User: The target is an S-protein homolog: MKILFLFFLLIPNHVLSFSYEKKKCRWTEKYEVHVVNSLPQNSAMLRLHCASGNDDLGYHDLSVNQDFQWSFCTRFFGTTLFFCHLWWGSKNKEFEVFNTDWQERCGNDICDWAAKSDGIYFNGEKLYDWQDN

The starting minibinder is: DLLDEFLALDEDDDSPAVQRKRLRLFRLIMGEYFTKFAKRNGAKDPEAAFEAMLKKVDTPYLRKFKQKYLPGMPDDAQDGMIPRLKKMRADLQ

Co-folded model of the target and the binder:
């Protein structure tokens, strides 16, 4: 029963978010990426697939206001890159959600992305339009 | 000695201040060891080679350094670094 208690304490039951275990980074910087469904109420599910060269985070379906988040340690040699592909109704977009070359744009080591009906937002600024399928 | 300062930090202290010091010391240590290595391997501008390493550009000096001191180690590995740093110190003084 201790495992069940620890699970409920670590992931609140009323928060519909997807999280990976928090990483400890000793030699390099730690970053967290968040992708949130900020579509209007009653929108179709937002589907996402995020990956790097070494880690495939799988496919996830988000209801409005749900988010998908993960943390990682940056590489001490080479570039750390994560991509996400998002699908919503007849629309899609694939883009970099993290790149070492612009990691300073992520405030407080958190990179916040939001999918809205008019495009993809990074830290409150629209960066991309949706593409049609 | 920078490596001794690094090793004196509490491994379990995740506070932002200690983490900033840990990262700063690690960068300084790698700068010292890499530039010594690059110079011994014929680099005419060891500081330019270190700048390339900081920008994470793959160079012949970086590849040779990794082959000698970090064989089989992923670039994001969080284990096994301390014995390798000690070997670098012993070799490069």
């Amino acid at each position: 029963m201790k495992i069940l208690f620890l699970f409920f304490l670590l992931i609140p039951n009323h928060v519909l978010s997807f999280s990976y275990e928090k990483k400890k980074c000793r030699w390099t910087e730690k970053y967290e990426v968040h992708v949130v469904n900020s579509l209007p109420q009653n929108s179709a599910m937002l589907r996402l697939h995020c990956a790097s060269g070494n880690d495939d985070l799988g496919y996830h379906d988000l209801s409005v206001n749900q988010d998908f988040q993960w943390s990682f340690c940056t590489r001490f040699f080479g570039t750390t890159l994560f991509f996400c592909h998002l699908w919503w109704g007849s629309k899609n977009k694939e883009f970099e959600v993290f790149n070492t070359d612009w990691q300073e744009r992520c405030g407080n080591d958190i990179c916040d992305w939001a999918a809205k009906s008019d495009g993809i937002y990074f830290n409150g600024e629209k960066l991309y339009d949706w593409q049609d399928n | 000695d920078l490596l001794d300062e690094f090793l004196a930090l509490d491994e379990d202290d995740d506070s932002p201040a200690v983490q900033r010091k840990r990262l700063r010391l690690f960068r300084l240590i790698m700068g010292e060891y890499f530039t010594k290595f690059a110079k011994r391997n014929g680099a005419k501008d060891p500081e330019a080679a270190f700048e390339a390493m900081l920008k994470k550009v793959d160079t012949p000096y970086l590849r040779k350094f990794k082959q000698k001191y970090l064989p089989g180690m992923p670039d994001d590995a969080q284990d096994g670094m301390i014995p390798r740093l000690k070997k670098m110190r012993a070799d490069l003084q």

Expert: All structures and outcomes here come from computation, and none from experiment.

User: What does K56G do to the binder in the first round?

Expert: It is predicted to be beneficial and becomes the running best. Binder Lys56 lies against target Gly78 and Thr100, whereas glycine only grazes Gly78 and Thr79. Shedding a long side chain may ease the approach to this target loop, although binder Glu11 loses a backbone hydrogen bond to target Lys24.

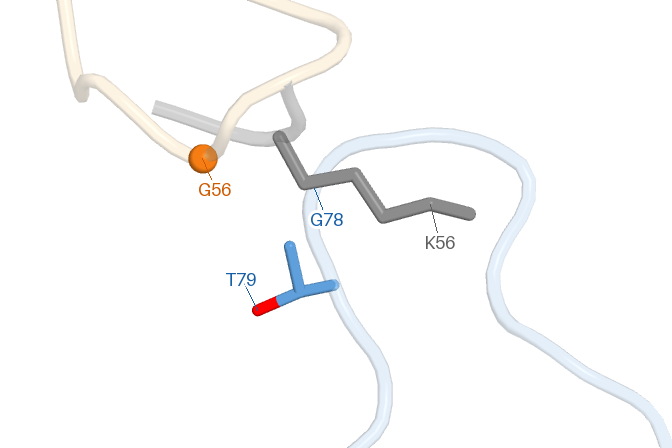
K56G near target Gly78 and Thr79, with the old binder overlaid on the new pose (old side chain gray, new residue orange, target blue). Each close-up shows one of several predicted models, with close polar atoms joined by dashes; only those that persist from model to model count as bonds in the text.

User: What about L23R?

Expert: Predicted binding is unchanged, so leucine stays. Both residues reach from helix 2 to target Trp27, Thr28 and Glu29, suggesting that arginine's long hydrocarbon stem can stand in for leucine.

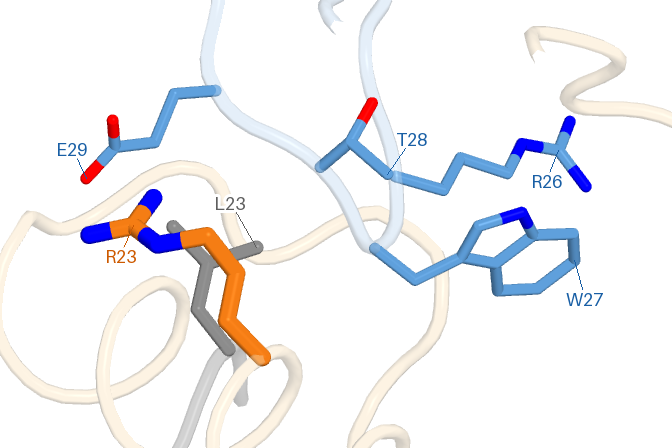
L23R beside target Arg26, Trp27, Thr28 and Glu29.

User: And L23N/D75L?

Expert: The pair underperforms in silico and is dropped. The binder's polar Asn23 loses target Trp27. In a binder loop, Leu75 gives up aspartate's salt bridge to target Arg75 while adding contact with Phe76. This round alone cannot separate the effects.

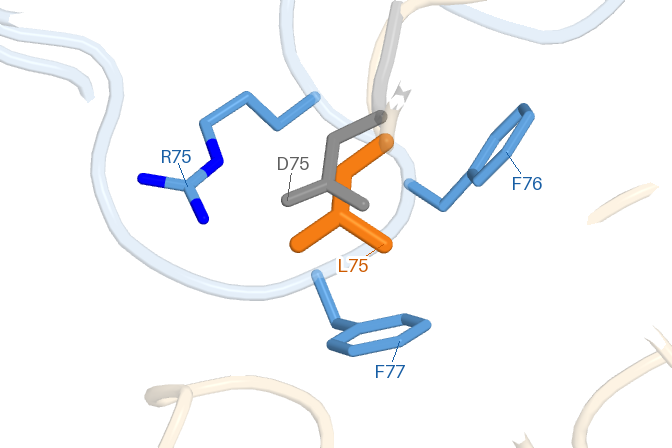
D75L beside target Arg75, Phe76 and Phe77.

User: How does Q78N fare?

Expert: It is predicted to be neutral and is not kept. The binder's loop residue Gln78 nestles against target Cys25, Trp27 and Cys73 and hydrogen-bonds to Arg26, Trp27 and Thr28. The shorter asparagine loses that packing but bonds to target Lys24, Arg26 and Trp27. New contacts from binder Met30 and Leu54 to target Phe76 may help compensate.

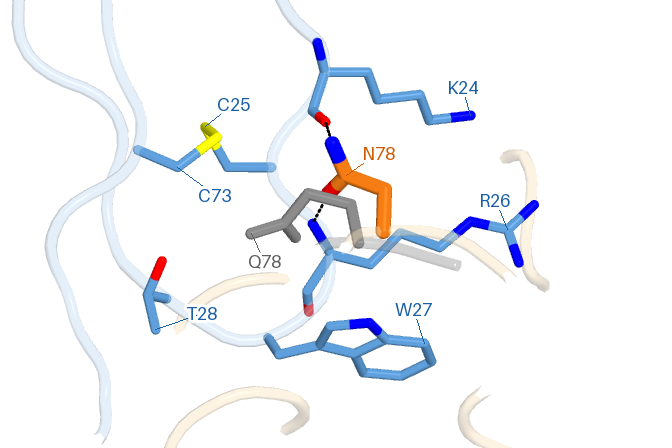
Q78N among target Lys24 through Thr28 and Cys73.

User: What happens with E11Q/F26M?

Expert: Predicted binding is unchanged, and the running best stands. Binder loop residue 11 loses its salt bridge to target Arg26, while Met26 in helix 2 covers target Trp27 and Phe76 as phenylalanine does. A flexible hydrophobic side chain seems adequate there, at least in this pairing.

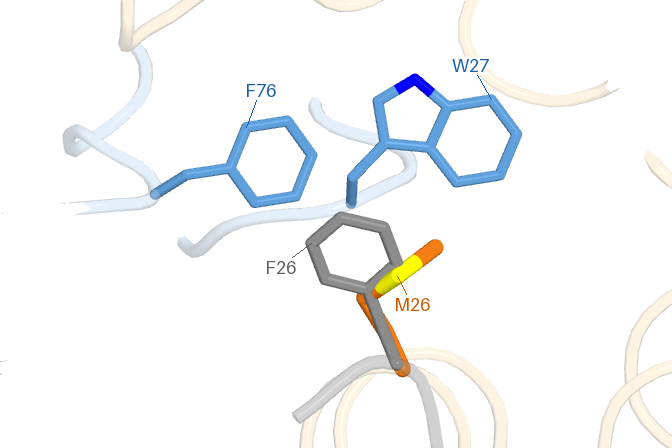
F26M beside target Trp27 and Phe76.

User: What does D75L do alone?

Expert: It is predicted to be neutral, so aspartate remains. Leucine forfeits the salt bridge but still touches target Arg75 and Phe77 and keeps the backbone hydrogen bond with Phe76. The charge appears dispensable, which points to L23N as the likely liability in the earlier pair.

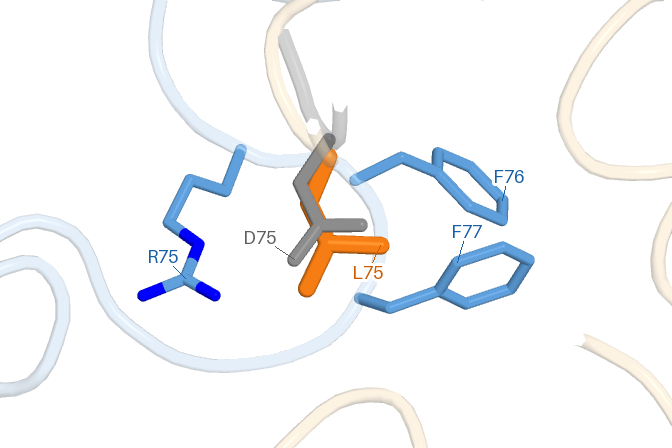
D75L alone, with target Arg75, Phe76 and Phe77.

User: How about G56N/Q78Y?

Expert: This variant is expected to be a much weaker binder and is discarded. It cannot be placed reliably on the target, so its contacts offer no explanation. Tyrosine might disrupt the hydrogen bonds of binder Gln78, or asparagine might crowd the loop around target Gly78, but neither mutation is isolated.

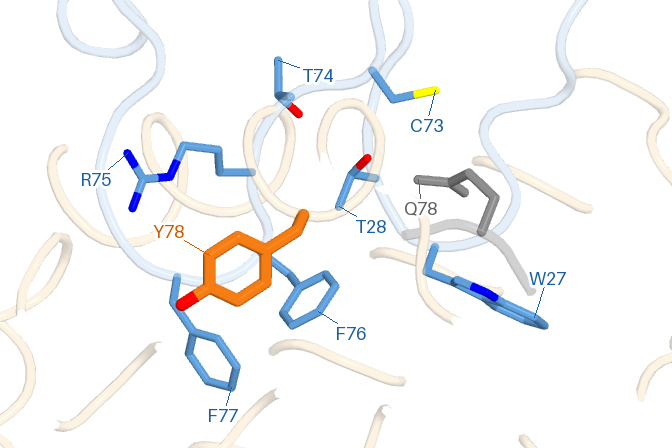
Q78Y overlaid on the earlier design's pose, with target Trp27, Thr28 and Cys73 through Phe77.

User: What does M53A do?

Expert: It is predicted to strengthen binding greatly and joins K56G in the running best. In helix 3, alanine still touches target Phe77, though methionine's backbone hydrogen bond with target Gly78 disappears. Binder Phe50 now reaches target Phe76 and Phe77, and binder Met30 gains contact with Phe76 as binder Met81 loses it. The smaller side chain plausibly lets both target rings settle further between the helices.

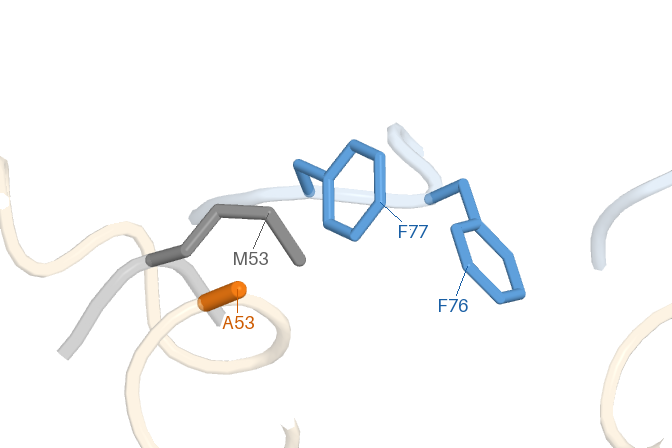
M53A beside target Phe76 and Phe77.

User: And L23D?

Expert: Predicted binding is reduced, so leucine is retained. Its contacts with target Trp27, Thr28 and Glu29 give way to a negative charge near Glu29, and binder Gln19 loses its hydrogen bond to target Cys25. Repulsion probably contributes, but the arginine and asparagine variants suggest that nonpolar reach to Trp27 matters too.

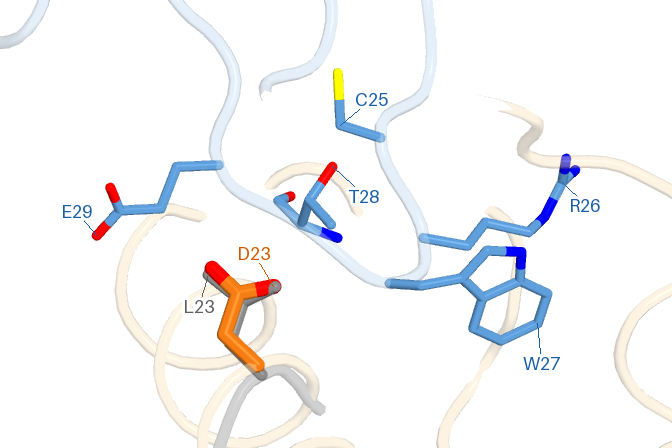
L23D beside target Cys25 through Glu29.

User: What comes of F6L/D14F?

Expert: The pair outperforms the running best in silico and replaces it. Leu6 in helix 1 preserves contact with target Trp27. Binder loop residue 14 trades a salt bridge with target Lys24 for a ring resting against Lys24 and Arg26, whose long stems offer nonpolar surface. Binder Glu11 and Gln19 also gain hydrogen bonds to target Arg26. The new packing may explain the gain, but neither mutation can be credited alone.

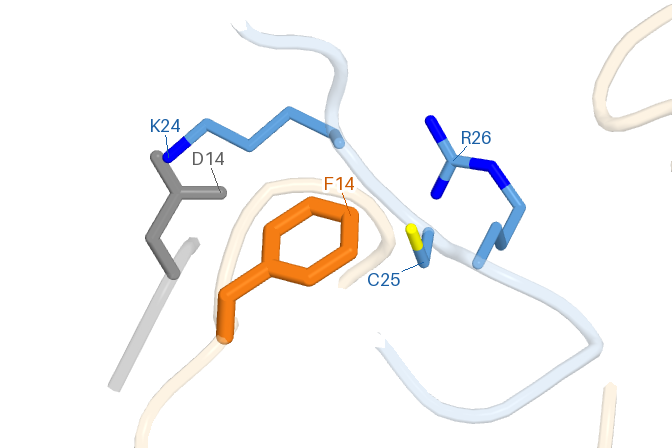
D14F beside target Lys24, Cys25 and Arg26.

User: How does Q19I/F26Q compare?

Expert: It is predicted to be deleterious and is set aside. In helix 2, isoleucine cannot reproduce Gln19's hydrogen bonds to the backbone of target Cys25 and Arg26. Binder Gln26 still touches target Trp27 and Phe76 and bonds to the Trp27 backbone, but puts a polar amide beside aromatic rings. Either change could be responsible, and new salt bridges to target Arg26 do not offset the cost.

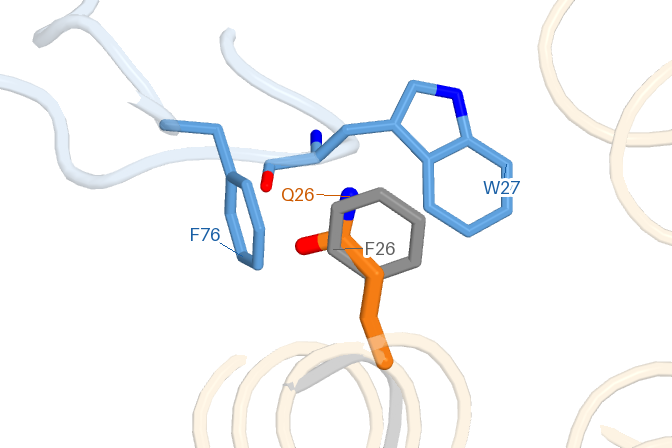
F26Q beside target Trp27 and Phe76.

User: What about D75Q/A77M?

Expert: Predicted binding is unchanged, and neither is adopted. Binder Gln75 swaps the backbone bond with target Phe76 for hydrogen bonds to target Asn54 and Arg75. In the same binder loop, Met77 reaches target Phe76 and Phe77, where alanine merely brushes Trp27. Binder Gln78 loses some hydrogen bonding, so gains and losses may cancel.

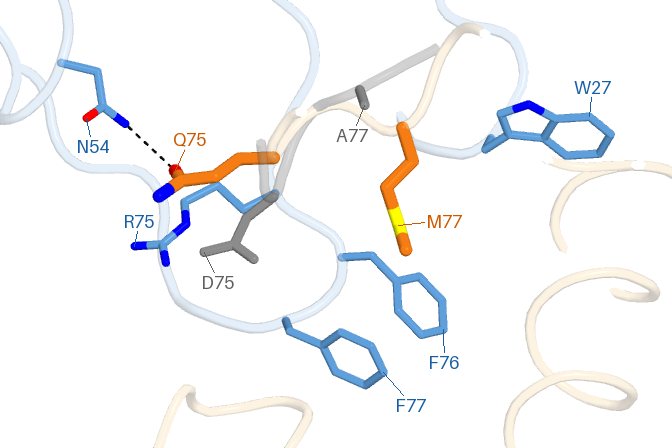
D75Q/A77M with target Trp27, Asn54, Arg75, Phe76 and Phe77.

User: And R22V/Q78T?

Expert: The pair performs about like the running best in silico and is not carried forward. Val22 in helix 2 removes a positive charge near target Arg26 while still touching it and Trp27. Of glutamine's contacts, binder Thr78 retains only the bond from its own backbone to target Trp27. Relieved repulsion and new hydrogen bonds to Arg26 may balance that loss.

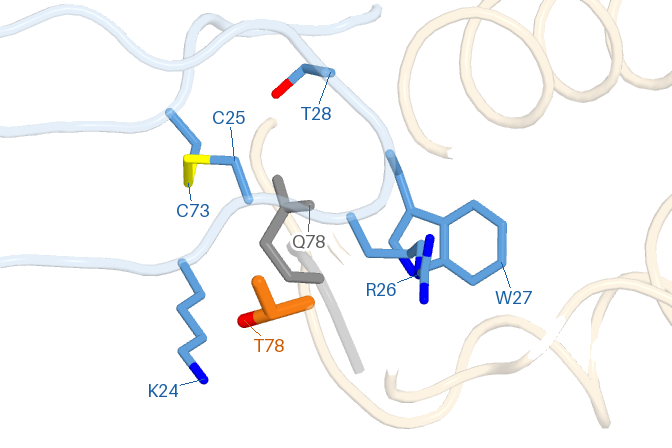
Q78T among target Lys24 through Thr28 and Cys73.

User: What does D76E do?

Expert: It is predicted to be neutral, leaving aspartate in place. The longer side chain shifts from target Arg75 to Cys73, suggesting that this binder loop position has some freedom in its partner.

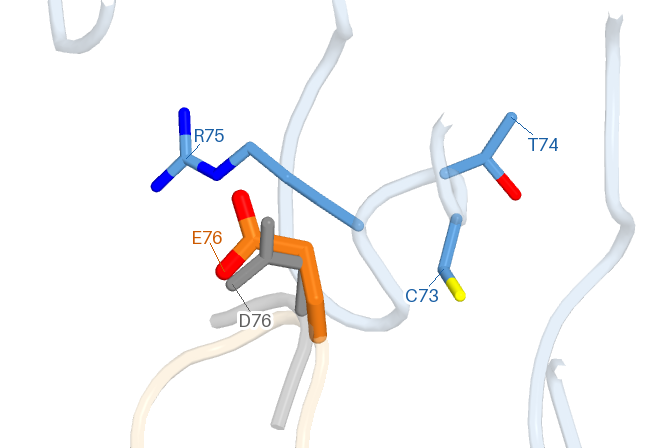
D76E beside target Cys73, Thr74 and Arg75.

User: How does F50V/L62W fare?

Expert: It is predicted to weaken binding sharply and is rejected. In helix 3, Phe50 meets target Phe76, but valine makes no consistent contact. Trp62 in helix 4 touches target Phe77 as leucine does. Their neighbors rearrange, with binder Met30 and Leu54 losing Phe76 and binder Phe65 losing Phe77. A cavity, added bulk or both may distort the pocket around these target rings.

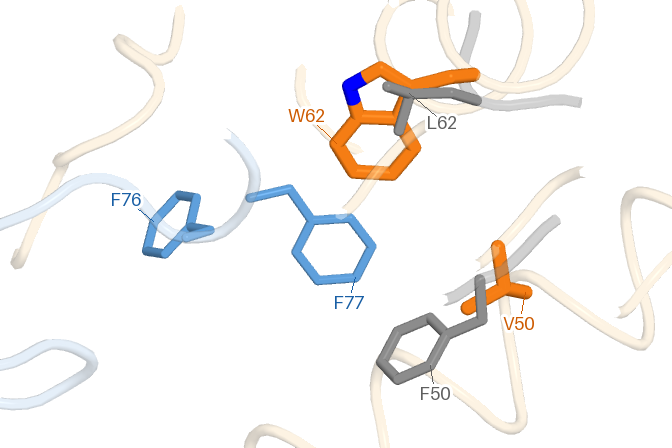
F50V/L62W around target Phe76 and Phe77.

User: What about R27K/L62I?

Expert: Predicted binding is unchanged, so the running best holds. Binder Lys27 in helix 2 makes fuller contact with target Phe76 than arginine does, and binder Ile62 keeps leucine's contact with target Phe77. Preserving charge and approximate size probably explains the tolerance.

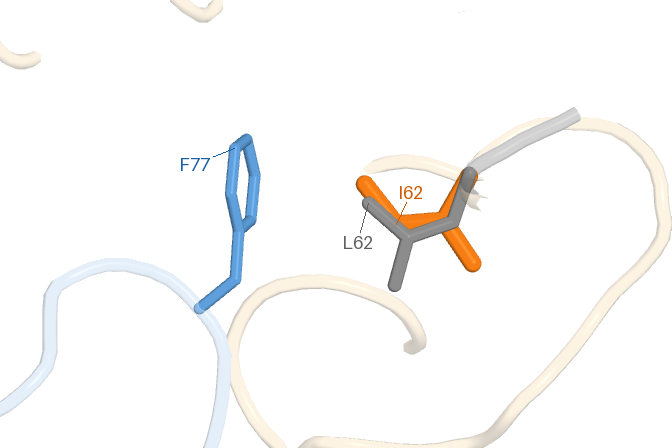
L62I beside target Phe77.

User: Which design is best overall, and what does this target want?

Expert: The best carries F6L/D14F/M53A/K56G and is expected to be a much stronger binder than the start, with a confidently modelled interface: DLLDELLALDEDDFSPAVQRKRLRLFRLIMGEYFTKFAKRNGAKDPEAAFEAALKGVDTPYLRKFKQKYLPGMPDDAQDGMIPRLKKMRADLQ

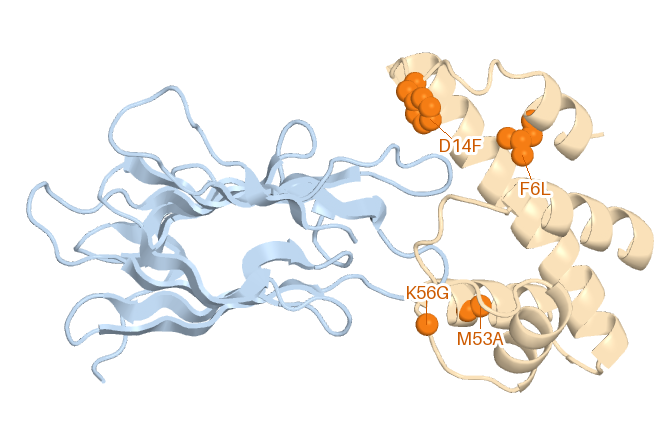
The final complex, with the target pale blue, the binder pale orange and the side chains changed by F6L/D14F/M53A/K56G as orange spheres.

The predictions favor hydrophobic cover for target Trp27, Phe76 and Phe77. Binder Leu6, Leu23, Phe26, Met81 and Ile82 surround the tryptophan, while Met30, Phe50, Leu54, Leu62 and Phe65 help enclose the phenylalanines.

On the binder, they favor small residues at 53 and 56 and nonpolar reach at 23. Paired mutations suggest, less firmly, aromatic rings at 14 and 50, a medium aliphatic residue at 62 and a hydrogen-bonding side chain at 19. Position 78 accepts glutamine or asparagine, and the salt bridges from 11 and 75 appear optional.

They disfavor short polar or acidic residues at binder position 23, the Q19I/F26Q pair and, most strongly, G56N/Q78Y and F50V/L62W, each of which puts a bulky ring where a smaller side chain already fits.